A nanobody against a helix and strand of a DUF4440 protein

The surface covered by the nanobody in this study consisted mainly of a helix and a neighbouring strand of a DUF4440 domain-containing protein from Streptomycetaceae. Nonpolar side chains lay between the two, with charged residues around the rim. All structures and outcomes described here were computed predictions, and none was measured in an experiment.

Target sequence: MRDDGDGGVGAMAEASAVDTHDGREVVGADLAFFDALVRADGDALDRLLAADFVLVDVMAGSVIPKADLVPLIASRRLEFEAIGADGEEPTVRFFDTTAIVIGRTRMSGRFEGEAFTSRSRYTHVFVTDPAGHAGGWTLVNAQGTRLE

Starting nanobody, numbered sequentially and not by an antibody scheme: QVQLQESGGGLVQAGGSLRLSCAASGNTSRIMVFGWYRQAPGKERELVASIAVAGITRYADSVKGRFTISRDNAKNTVYLQMNSLKPEDTAVYYCAADLEWIIRRDLAPPDNYAYWGQGTQVTVSS

Each trial altered the baseline, meaning the best design up to that point.

Trial 1 made R104L and R105H in the binder's CDR3. R104 had grazed target V38, E81 and A82, while R105 formed salt bridges with E79 and E81 and paired with the E81 backbone. The variant ranked worse. It could not be placed reliably on the target, perhaps because it had lost positive charge beside an acidic strand.

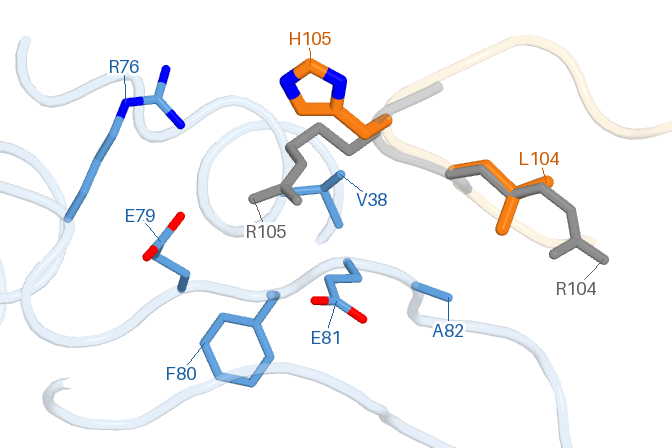
R104L and R105H near target V38, E79, E81 and A82, with old side chains gray, new ones orange and target residues blue. Only one of the repeated predictions is pictured each time, with dashes for its possible hydrogen bonds; the description keeps to bonds found in a majority of the models.

Trial 2 combined A54F and R58S in CDR2, where A54 rested on target G28 and R58 brushed D35. It scored below the baseline and gave no dependable pose. A phenyl ring may have been too large so close to the helix.

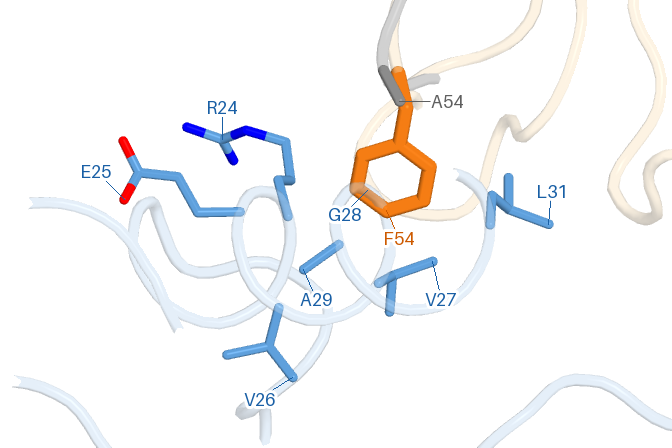
A54F, laid onto the earlier design's pose, near target V27, G28 and L31.

Trial 3 paired A54L, facing target G28, with R105M, facing E79 and E81. The pair was predicted to diminish binding. The binder's placement was again uncertain, and either crowding at the helix or loss of the salt bridges could have been responsible.

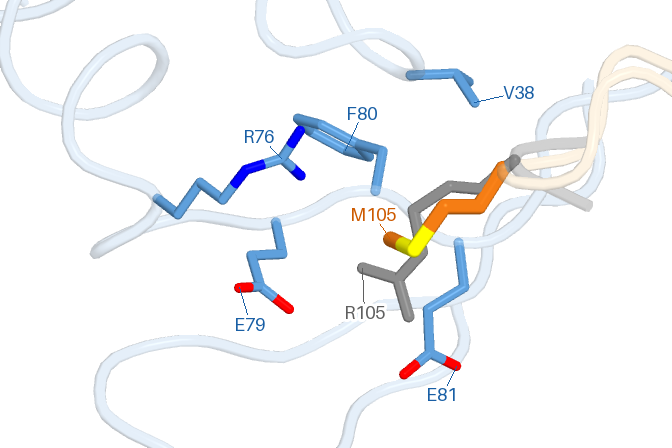
R105M near target R76, E79 and E81.

Trial 4 introduced R58K, at the edge of target D35, and L99I, at a CDR3 position with no lasting contact. The ranking hardly moved, and the baseline was kept. K58 formed a salt bridge with D35 but also approached target R39, so attraction and repulsion may have cancelled.

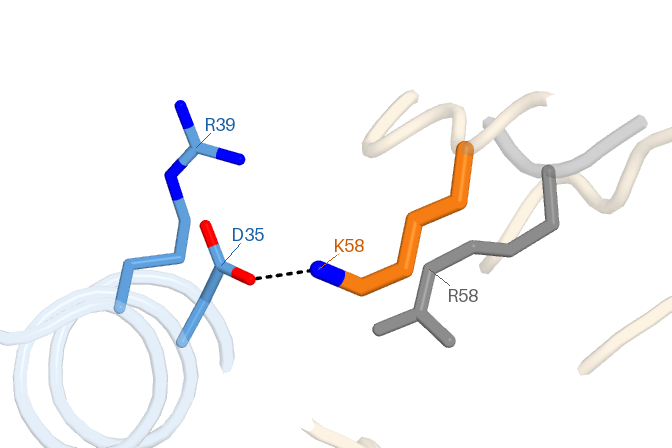
R58K with target D35 and R39.

Trial 5 made S29D in CDR1 and I102E in CDR3. The serine had hydrogen-bonded to target D19, and the isoleucine lay against G84. This design scored above the baseline and replaced it. D29 held no steady contact, whereas E102 stayed on G84 and added a salt bridge with target R106, the likelier source of the gain.

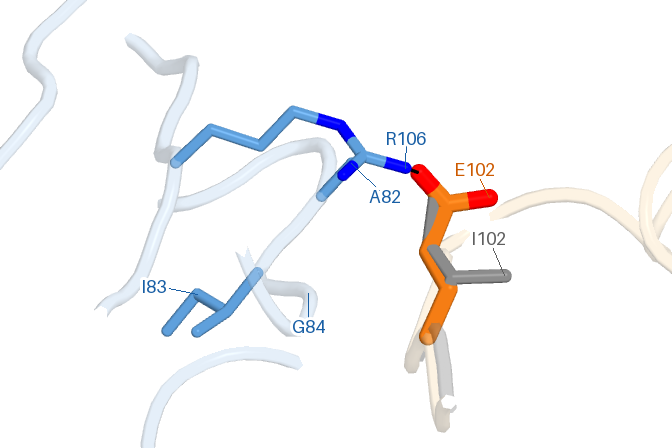
I102E beside target G84 and R106.

Trial 6 brought V53I and I103V. Binder V53 had only skimmed target V27 and L31, while I103 lay on L31, F34, D35 and V38. The result was superior by the score, and both substitutions were carried forward. The longer I53 reached target R24. V103 kept the helix contacts and a backbone hydrogen bond with I83, against which it now also packed. Either might have improved the fit.

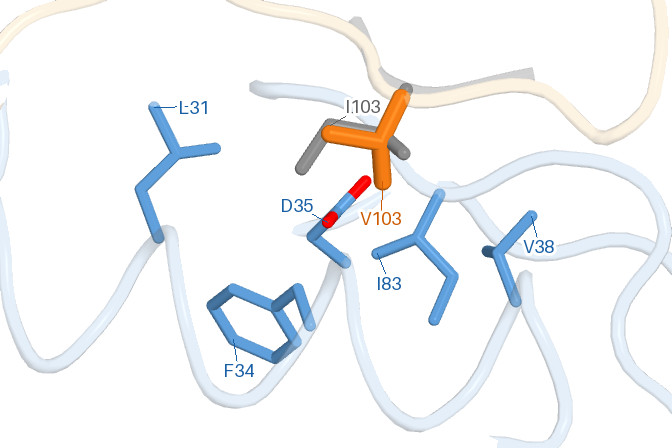
I103V among target L31, F34, D35, V38 and I83.

Trial 7 joined R30Y in CDR1 to A52D in CDR2. R30 had formed salt bridges with target D19 and E89, and A52 scarcely reached L31. The variant ranked far better and became the baseline. Y30 lay across target G23, R24 and V27, D52 packed against L31, and framework N73 gained a backbone hydrogen bond to R24, although binder R58 lost its contacts with D35 and R39. A ring seated on the helix was plausibly worth more than exposed ion pairs, but its share could not be separated from that of D52.

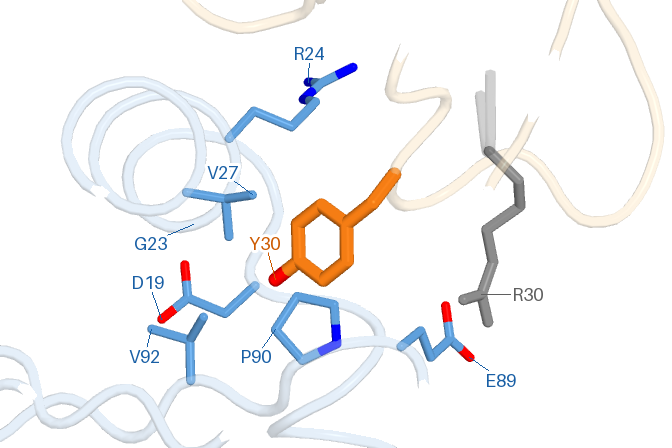
R30Y with target D19, G23, R24, V27 and E89.

Trial 8 made E100G and W101N in CDR3. E100 had lightly touched target A85, G87 and E88. W101 contacted L31, F34, I83, G84, A85 and T105, and paired with the A85 backbone. The design scored far below the baseline, with no trustworthy pose. Removing the indole probably emptied the nonpolar space between helix and strand, and glycine may have loosened the loop.

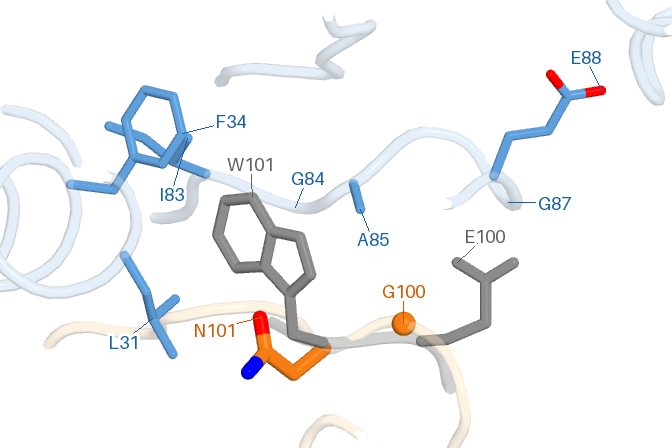
E100G and W101N near target L31, F34, I83, A85 and G87.

Trial 9 comprised V103I, L107D and Y113W, all in CDR3. V103 had rested on target D35 and V38, L107 grazed R39, and Y113 had no regular partner. The set was predicted to boost binding and was retained. The restored I103 added contacts with target L31 and F34, D107 formed a salt bridge with R39, and W113 remained without a partner. The charge pair and the fuller packing were both plausible contributors.

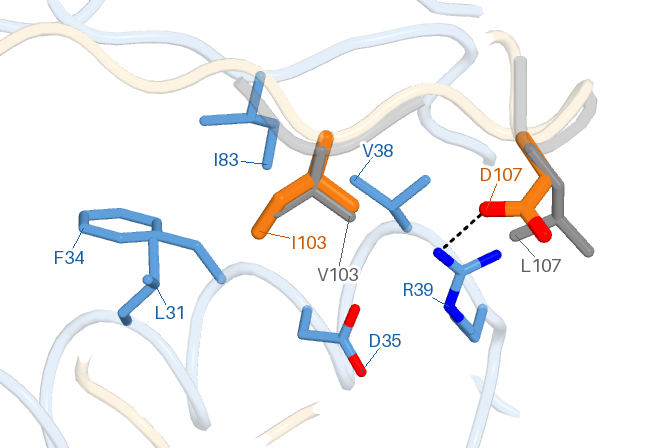
V103I and L107D with target L31, F34, D35, V38 and R39.

Trial 10 combined M32V, at a CDR1 residue lying on target V27, with W101N, between helix and strand. It ranked far worse. V32 only brushed V27 and L31, N101 only brushed L31 and I83, and binder Y30 lost its hold on G23, R24 and V27. The smaller side chains apparently left the nonpolar surface poorly covered.

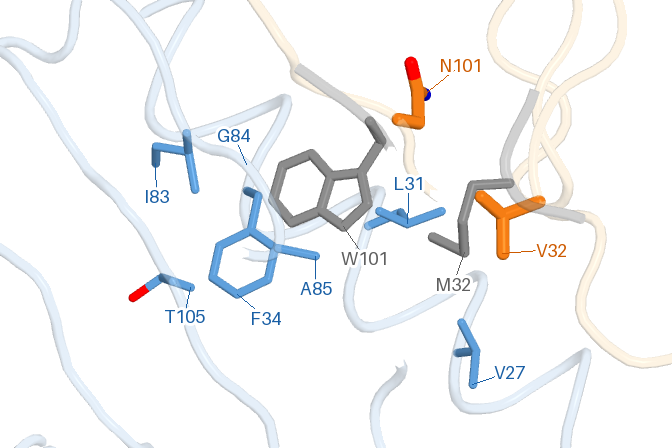
M32V and W101N near target V27, L31, F34 and I83.

Trial 11 made M32V and W101N again, together with F34Y at a binder position lacking steady target contact. This design was far inferior by the score. Y34 found no partner either, and the same packing was lost at binder positions 30, 32 and 101, so the added hydroxyl evidently offered no rescue.

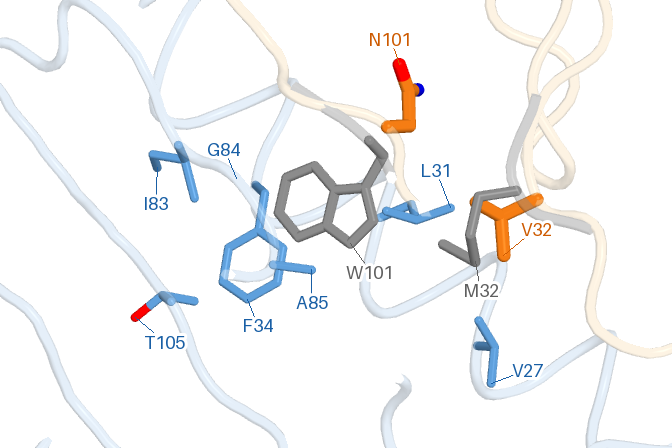
M32V and W101N with target V27, L31, A85 and T105.

Trial 12 introduced Y30S and A54S. In the baseline, Y30 covered target G23, R24, V27 and P90, and A54 touched G28, L31 and A32. The variant scored below it. S30 hydrogen-bonded to target E89 in place of the ring's packing, and S54 kept only G28. Loss of the broad aromatic contact seemed the more probable cause.

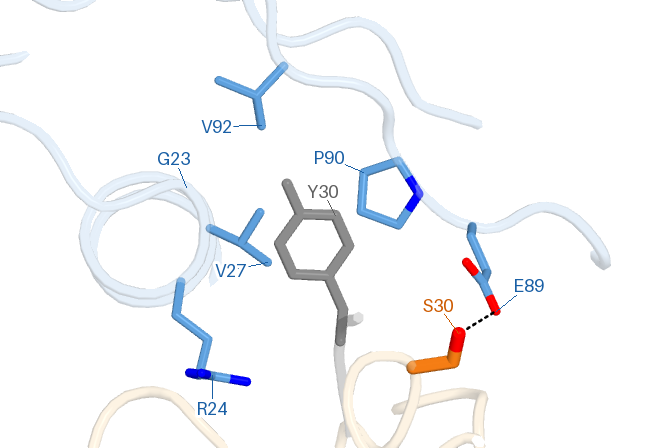
Y30S among target G23, R24, V27, E89 and P90.

Trial 13 shortened two CDR3 acids through E100D and E102D. E100 had hydrogen-bonded to the backbone of target G87, and E102 lay on G84 while pairing with R106. Predicted binding diminished. Both aspartates made only glancing contact with the strand, which suggested that the charge needed the reach of glutamate.

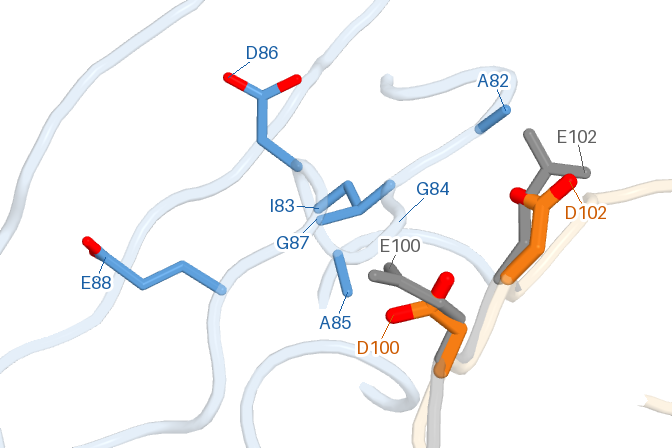
E100D and E102D along target A82 to E88.

Trial 14 made Y30R, at the ring covering target G23, R24, V27 and P90, and D52F, beside L31. The design ranked worse. R30 recovered its salt bridges with target D19 and E89, and F52 still touched L31, but binder I53 and A54 lost helix contacts. The ion pairs again seemed a poor exchange for tyrosine, though F52 may also have displaced its neighbours.

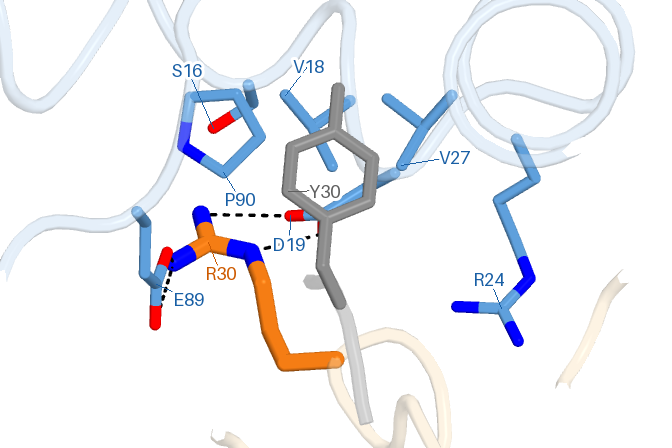
Y30R with target D19, R24, V27, E89 and P90.

Trial 15 paired A54M with R105H. A54 had sat against target G28, L31 and A32, and R105 formed a salt bridge with E79. The result scored far below the baseline. H105 kept its backbone pairing with target E81 and hydrogen-bonded to R76, but the salt bridge was gone. M54 and binder I53 both lost L31. Lost charge and added bulk may each have mattered.

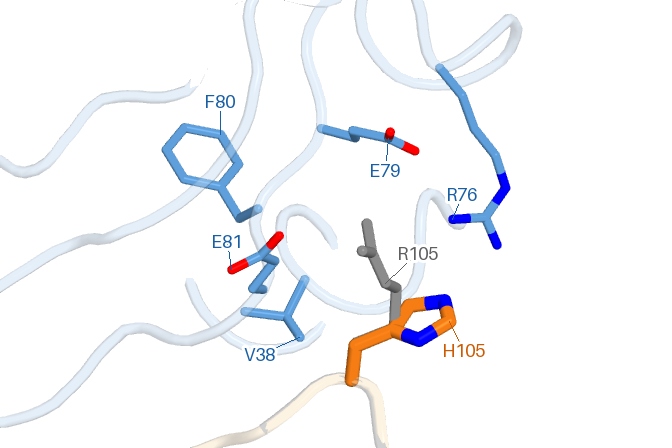
R105H beside target R76, E79 and E81.

Trial 16 combined D29S, at a residue just reaching target R24, with A54S, facing G28, L31 and A32. It scored about level with the baseline and was not adopted. S29 hydrogen-bonded to target E89, and S54 preserved the alanine's contacts. Serine thus appeared small enough for position 54, which pointed to Y30S as the main liability in trial 12.

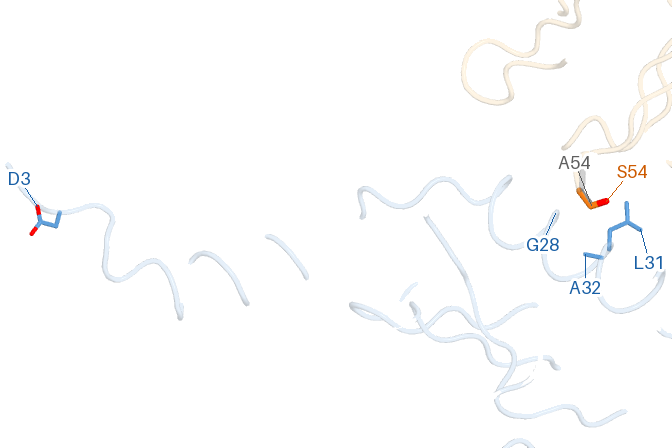
A54S against target G28, L31 and A32.

The best design overall came from trial 9 and ranked far better than the start. It carried S29D, R30Y, A52D, V53I, I102E, L107D and Y113W, and its interface was predicted with confidence.

Final sequence: QVQLQESGGGLVQAGGSLRLSCAASGNTDYIMVFGWYRQAPGKERELVASIDIAGITRYADSVKGRFTISRDNAKNTVYLQMNSLKPEDTAVYYCAADLEWEIRRDDAPPDNWAYWGQGTQVTVSS

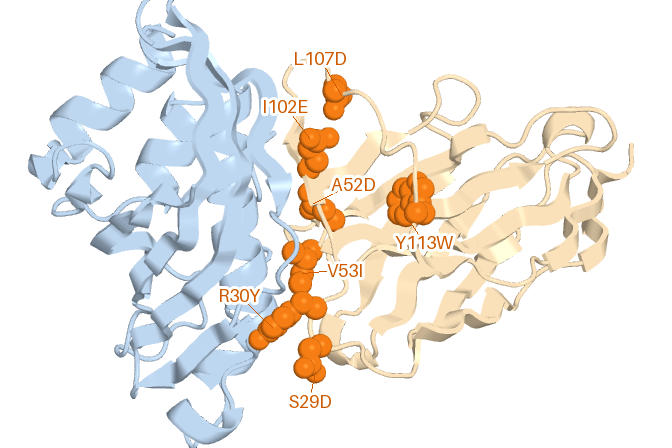
The final complex, with the target pale blue, the binder pale orange and side chains that differ from the start as orange spheres.

Because substitutions came in groups, the preferences of single positions remained inferences. The predictions favored a nonpolar centre, with binder W101 between helix and strand, isoleucine or valine at 103, and CDR3 backbone pairing with target E81, I83 and A85. Along the helix they favored tyrosine at binder position 30, methionine at 32, isoleucine at 53 and a small residue at 54. At the rim they favored complementary charges of sufficient reach, with binder E102, R105 and D107 facing target R106, E79 and R39 respectively. They disfavored designs that shrank W101, traded Y30 for serine or arginine, put bulk at 52 or 54, shortened the CDR3 glutamates or removed the charge at 105.